A minibinder for a Winogradskyella peptidylprolyl isomerase

The target was a peptidylprolyl isomerase from Winogradskyella sp.: MKYLLSIILIVSIPFVTNAQDKAEEISPQLIEANANDITSEYNKKLFLTGVQLPLFKKKVSEFLYKAEGIKNSLSGKEKLDALYLLQTEEAKYMQDILTQTQYRQYLKLRSNIQPLERS

The starting binder was: SMTFREQVEAAISAVSRQSTAREVLAALKDSTIDLMRRRKRAPPGDVELGRALDRAATALFDIHNKASDDPDARAEDIIRDTERALRALLQ

The predicted pose of the binder on its target:
Amino acid sequence: MKYLLSIILIVSIPFVTNAQDKAEEISPQLIEANANDITSEYNKKLFLTGVQLPLFKKKVSEFLYKAEGIKNSLSGKEKLDALYLLQTEEAKYMQDILTQTQYRQYLKLRSNIQPLERS
Amino acid sequence: SMTFREQVEAAISAVSRQSTAREVLAALKDSTIDLMRRRKRAPPGDVELGRALDRAATALFDIHNKASDDPDARAEDIIRDTERALRALLQ
Repeated sequence: MKYLLSIILIVSIPFVTNAQDKAEEISPQLIEANANDITSEYNKKLFLTGVQLPLFKKKVSEFLYKAEGIKNSLSGKEKLDALYLLQTEEAKYMQDILTQTQYRQYLKLRSNIQPLERS
Repeated sequence: SMTFREQVEAAISAVSRQSTAREVLAALKDSTIDLMRRRKRAPPGDVELGRALDRAATALFDIHNKASDDPDARAEDIIRDTERALRALLQ
């Protein structure tokens, strides 16, 4: 219960700090391009249907936007912890989109396709 | 409708008749999608069929995704792995 309230507060931070986002470029076009690339990598291995594909991409886009906010405001361990929680939230939404069989594959693929650190 | 054994034999046949690794991967993808579709359509009261279809789809997913990452994957090895994994589910 309290984590759900904390997640809601994290989600609302971007609305309060829009003026601060001017100093860190958050390009909608870059987010969409990255979401397309990530979704394409997942689709190669999940076999998404025509109904699943746009829903999946929308959630990837939402994750990327929120992840940029975290990267701009946190560093080190605090950043990684926040990104992990965000990835956990993303997975809950993907579970509603994917079949049970696809979802287990999705969980296996995350570390390669959406690593929490680029390395 | 087809029995689980008949579905396994159909998947093995579809994959085994292919000649190249690319063709085998395509047949694996098609068979995996078919098994997931059949699982979705399985009667809810037939828990054993649902589990069997899920295990079969998962096995083919794993084989496809591993082989798709391997540029040296050979058709005969993928076919052998597929047949072995699916036949193990009939026992």

All structures and binding changes described here were computed by a model, and none was measured at the bench.

The first variant, H64Y + N65H, was predicted to bind far more weakly than the starting design, which served as the template. The binder's His64 had rested against the target's Phe47, while Asn65 had hydrogen-bonded to the target's Gln105 and the backbone of Lys45. Larger rings may have fitted poorly, but the variant had no reliable pose to inspect.

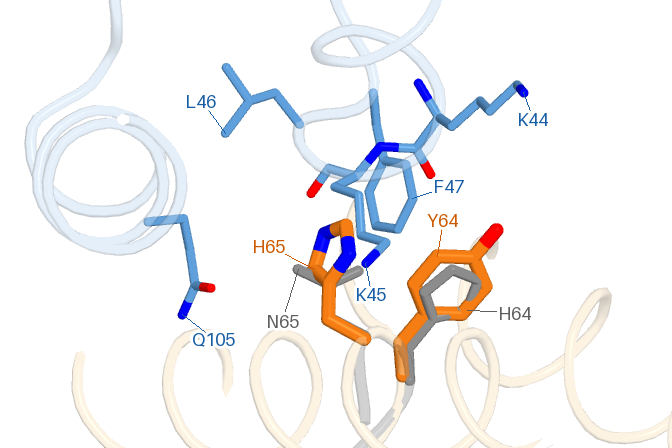
H64Y + N65H laid onto the template's pose near the target's Lys45, Phe47 and Gln105, with old side chains gray, new ones orange and target residues blue. Here and below, any dashes link polar atoms that lie close in one sampled model; the text counts only contacts that most of the models share.

With K29I + F61K, computed binding fell sharply. The binder's Phe61 had lain among the target's Leu46, Phe47, Thr101, Gln102 and Gln105, and Lys29 had leaned on Phe47. Now the binder sat differently, with Ile29 against the target's Leu85 and Glu89 and Lys61 making no lasting contact. A charge probably suited the ring's old site poorly.

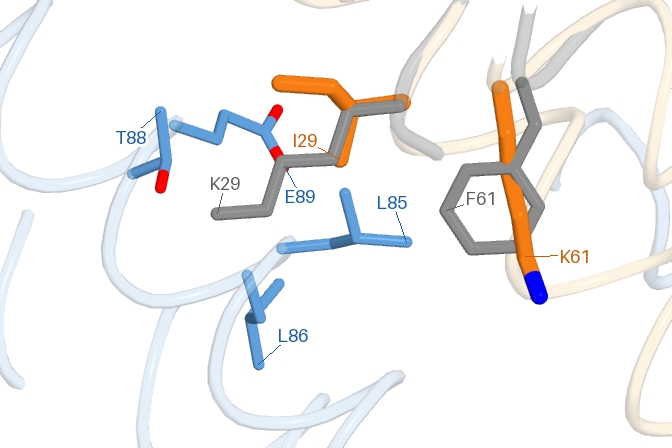
K29I + F61K near the target's Leu85 and Glu89, with the old binder laid onto the new pose.

M36L + D62N was expected to hurt. Like the methionine, Leu36 touched the target's Thr101 and Gln102. Asn62 hydrogen-bonded to the target's Gln105 and Lys108 but gave up the aspartate's salt bridge to that lysine, and the binder's Asn65 let go of Gln105. The missing charge was a plausible cause, though untested alone.

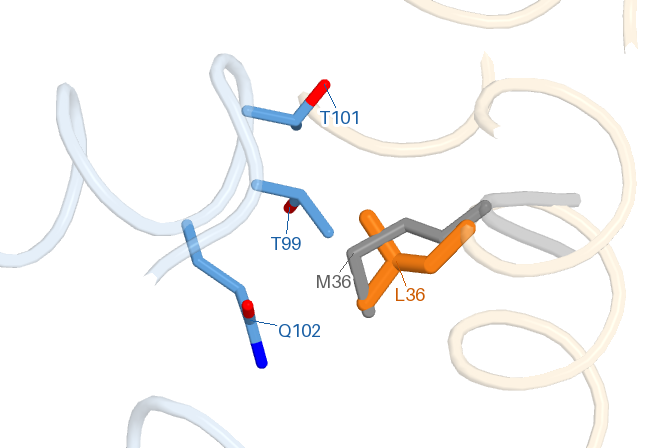
M36L beside the target's Thr101 and Gln102.

I33T + A57P left the binder much less likely to bind, by the model. Thr33 only grazed the target's Phe47, which the isoleucine had covered. Pro57 gained contact with the target's Thr101, but the binder's Met36 and Asp54 lost their interactions with it, and Arg39 lost its hydrogen bond to the target's Gln100. Proline may have distorted the third helix.

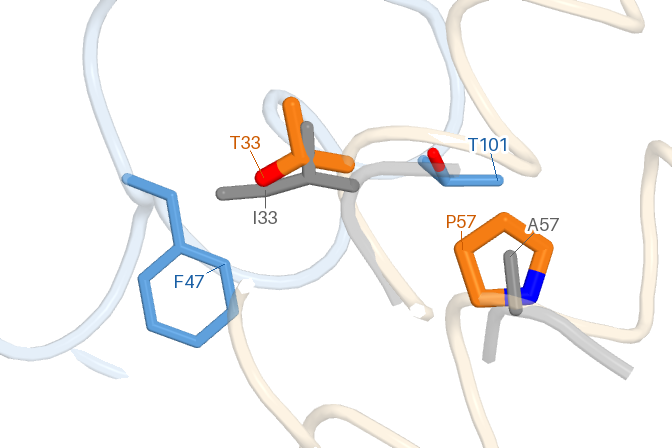
I33T + A57P beside the target's Phe47 and Thr101.

D62S + D69W was computed to be strongly unfavorable, and the model could not place the binder with confidence. The two aspartates had formed salt bridges with the target's Lys108 and Lys45, respectively. Neither serine nor tryptophan could supply that negative charge.

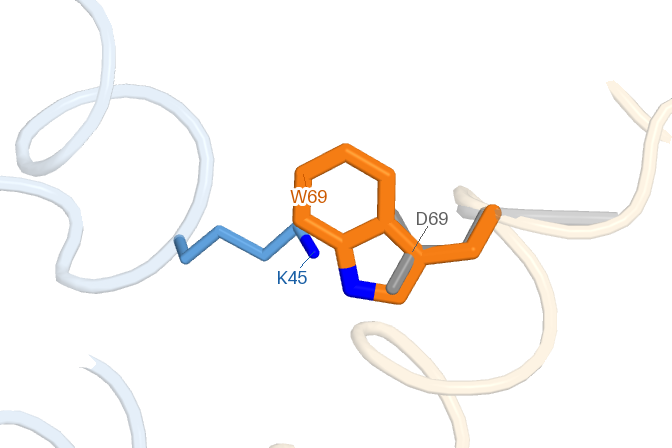
D69W laid onto the template's pose near the target's Lys45.

N65S, on its own, lowered computed binding. Serine still touched the target's Lys45 but lacked the hydrogen bonds to its backbone and to Gln105, and the binder's Phe61 traded contact with the target's Gln102 for Lys45. The longer amide of asparagine seemed better able to bridge these two stretches of the target.

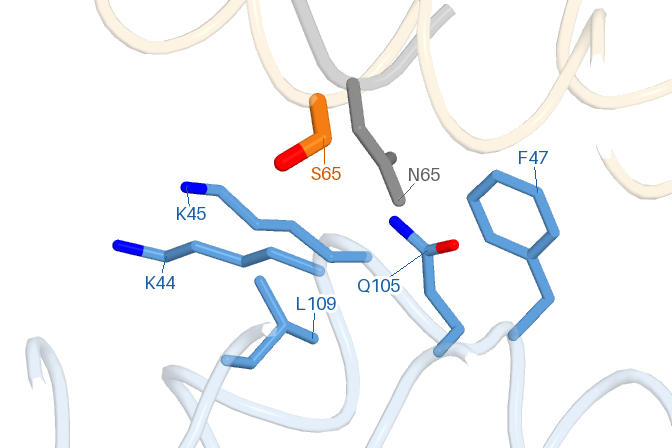
N65S among the target's Lys45, Phe47 and Gln105.

For I33L + D69I, the prediction was much weaker binding. Leu33 stayed against the target's Phe47, whereas Ile69 merely brushed the target's Lys45, where there had been a salt bridge. The binder's Phe61 and Asn65 also lost their links to the target's Gln102 and Gln105, respectively. This suggested the lost charge mattered, although the leucine could have contributed.

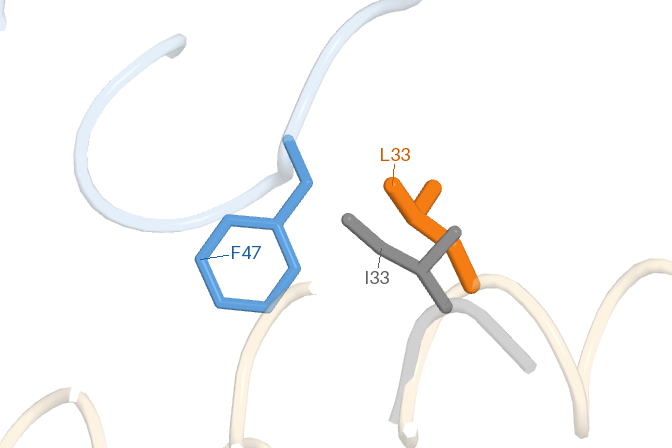
I33L beside the target's Phe47.

H64P + D69N was expected to hurt badly, and it yielded no dependable pose. It removed a ring from beside the target's Phe47 and a charge from beside its Lys45. Proline also lacks the backbone amide hydrogen that a helix uses, so the binder's own shape may have suffered.

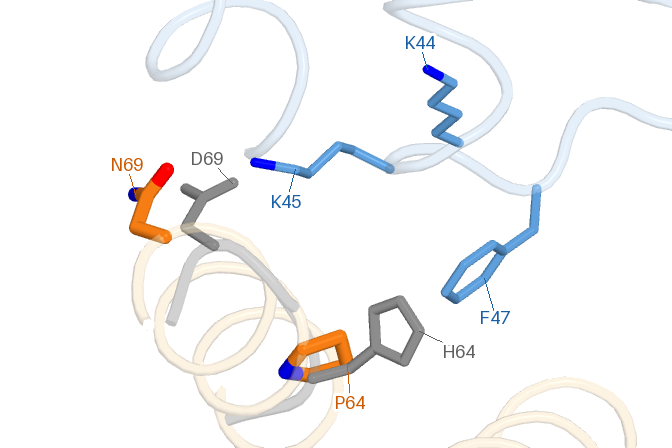
H64P + D69N laid onto the template's pose near the target's Lys45 and Phe47.

Computed binding went down with T58V. The threonine had hydrogen-bonded to the target's Arg104, while valine, similar in size but lacking the hydroxyl, made only glancing contact there. The binder's Phe61 again slipped off the target's Gln102, and Asn65 off Gln105. That hydroxyl apparently helped seat the helix.

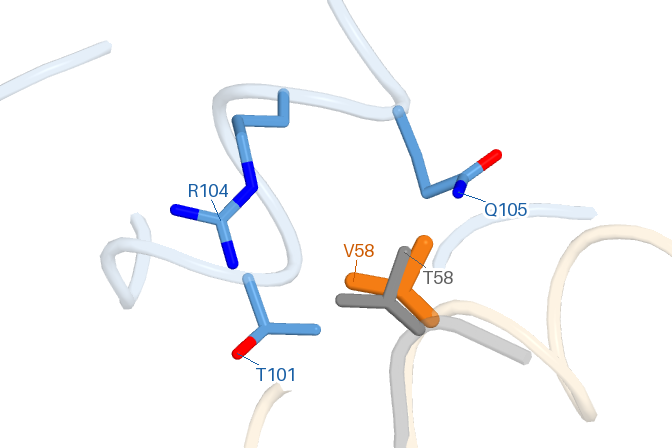
T58V beside the target's Thr101, Arg104 and Gln105.

With S68L, computed binding went up. Serine had scarcely reached the target's Lys45, but leucine nestled against both Lys44 and Lys45. A lysine is hydrocarbon for most of its length, and leucine probably exploited that nonpolar surface. This variant became the template.

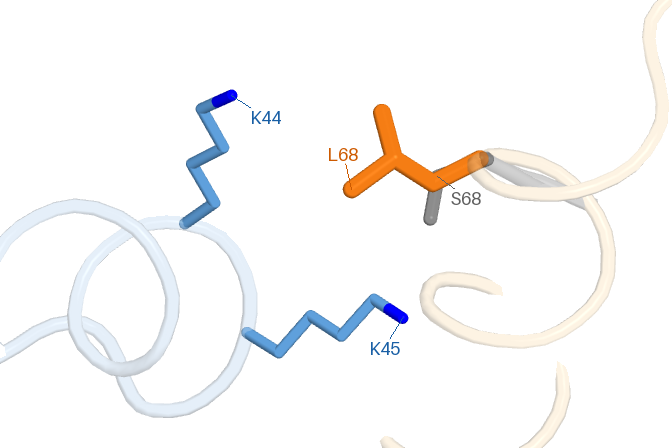
S68L beside the target's Lys44 and Lys45.

D54R was computed to be highly unfavorable against this template. The aspartate had hydrogen-bonded to the target's Thr101 and paired with its Arg104. Arginine would have brought both bulk and a like charge to that spot, though without a trustworthy pose this remained an inference.

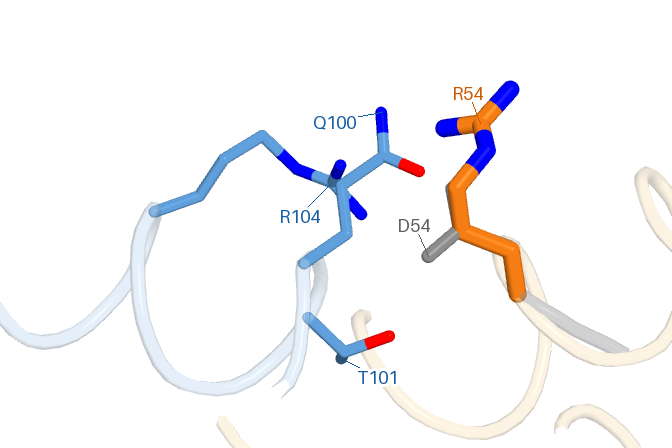
D54R laid onto the template's pose near the target's Gln100, Thr101 and Arg104.

I33L + D54M was also far less likely to bind, by the model, and its placement was uncertain. Methionine could not reproduce the aspartate's polar contacts, and leucine changed the shape facing the target's Phe47. Charge repulsion could not explain this result, so side-chain length at position 54 may also have mattered.

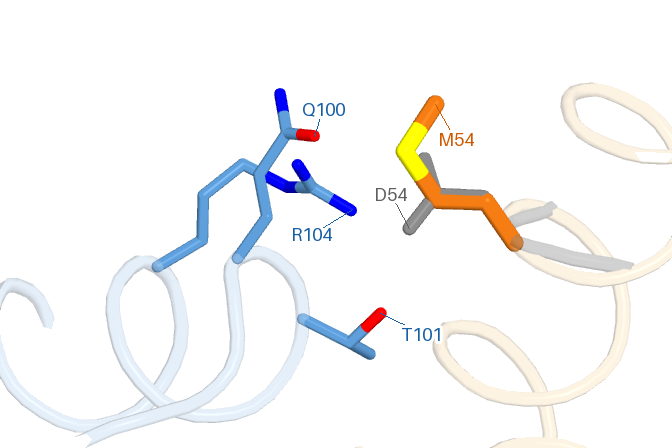
D54M laid onto the template's pose near the target's Gln100, Thr101 and Arg104.

F61L + D62E left computed binding about where it was, and the template stayed. Of the ring's target partners, Leu61 kept only Phe47 and Gln105. Glu62 retained the salt bridge to the target's Lys108 without the hydrogen bond to Gln105. Preserving a nonpolar group and an acid was apparently enough.

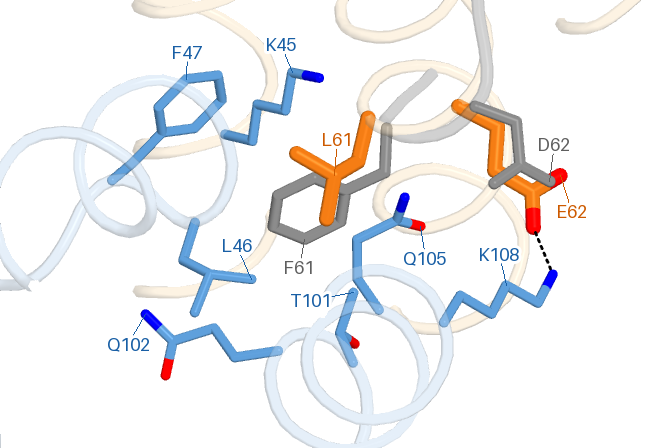
F61L + D62E near the target's Phe47, Gln105 and Lys108.

F61R + N65E was predicted to bind much more weakly. The binder left its pose around the target's Phe47. Arg61 now met the target's Tyr84 and Gln87 and lay close to the like-charged Arg110, while Glu65 bonded to Thr88 and Arg110. These new contacts evidently did not compensate for the original packing and hydrogen bonds.

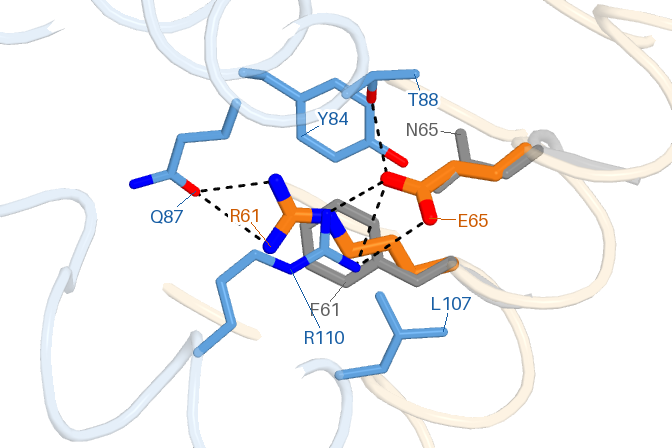
F61R + N65E near the target's Tyr84, Gln87, Thr88 and Arg110, with the old binder laid onto the new pose.

T32I + A57I was predicted to bind more tightly. Ile32 took the threonine's place against the target's Phe47, and Ile57 pressed on the target's Thr101, which alanine had hardly reached. The binder's Met36 left Thr101, and Asp54 exchanged its hydrogen bond and salt bridge for simple packing on Thr101. Added nonpolar contact likely outweighed those losses, though neither mutation could be credited alone. Both were carried into the template.

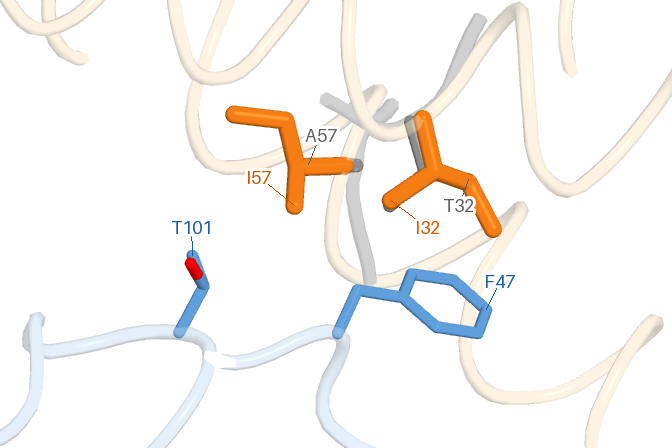
T32I + A57I beside the target's Phe47 and Thr101.

D62L + D69S brought a steep drop in computed binding and no credible pose. Once more, the binder lost both acids facing the target's Lys108 and Lys45, and uncharged replacements seemed unable to stand in for them.

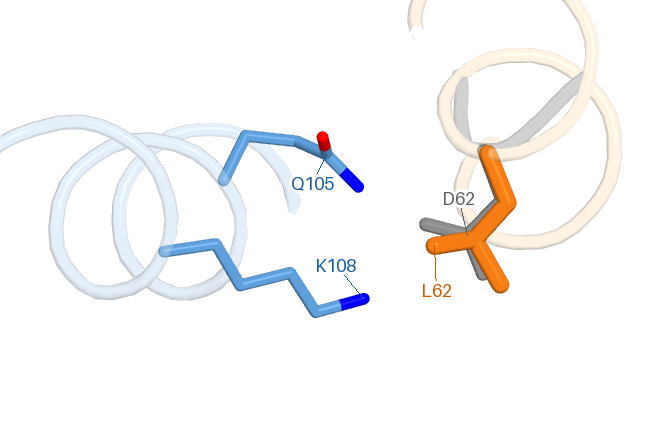
D62L laid onto the template's pose near the target's Gln105 and Lys108.

The best design overall carried T32I + A57I + S68L. It was predicted to bind far more tightly than the starting binder, with a confidently modelled interface. Its sequence was: SMTFREQVEAAISAVSRQSTAREVLAALKDSIIDLMRRRKRAPPGDVELGRALDRAITALFDIHNKALDDPDARAEDIIRDTERALRALLQ

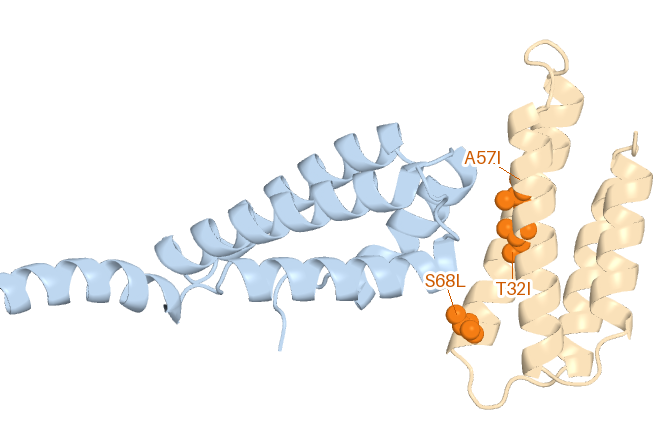
The final complex, with the target pale blue, the binder pale orange and side chains that differ from the start shown as orange spheres.

The predictions favored a binder that surrounded the target's Phe47, here with Lys29, Ile32, Ile33, Met36, Phe61 and His64. Position 61 appeared to need a nonpolar side chain, with leucine tolerated alongside Glu62. Computed gains came from more hydrophobic bulk: leucine at 68 against the target's Lys45, and isoleucines introduced together at 32 and 57 against its Phe47 and Thr101.

Around that packing, the model favored a hydroxyl at binder position 58 for the target's Arg104, and asparagine at 65 for its Lys45 backbone and Gln105. It also appeared to favor acids at 62 and 69, facing the target's Lys108 and Lys45, although these were only changed alongside other mutations. Aspartate remained the preferred residue at 54, even though its salt bridge proved dispensable. The predictions argued against long side chains at 54 and, with less certainty about the cause, against a positive charge at 61, prolines in the third helix, and neutralizing the acids that faced the target's lysines.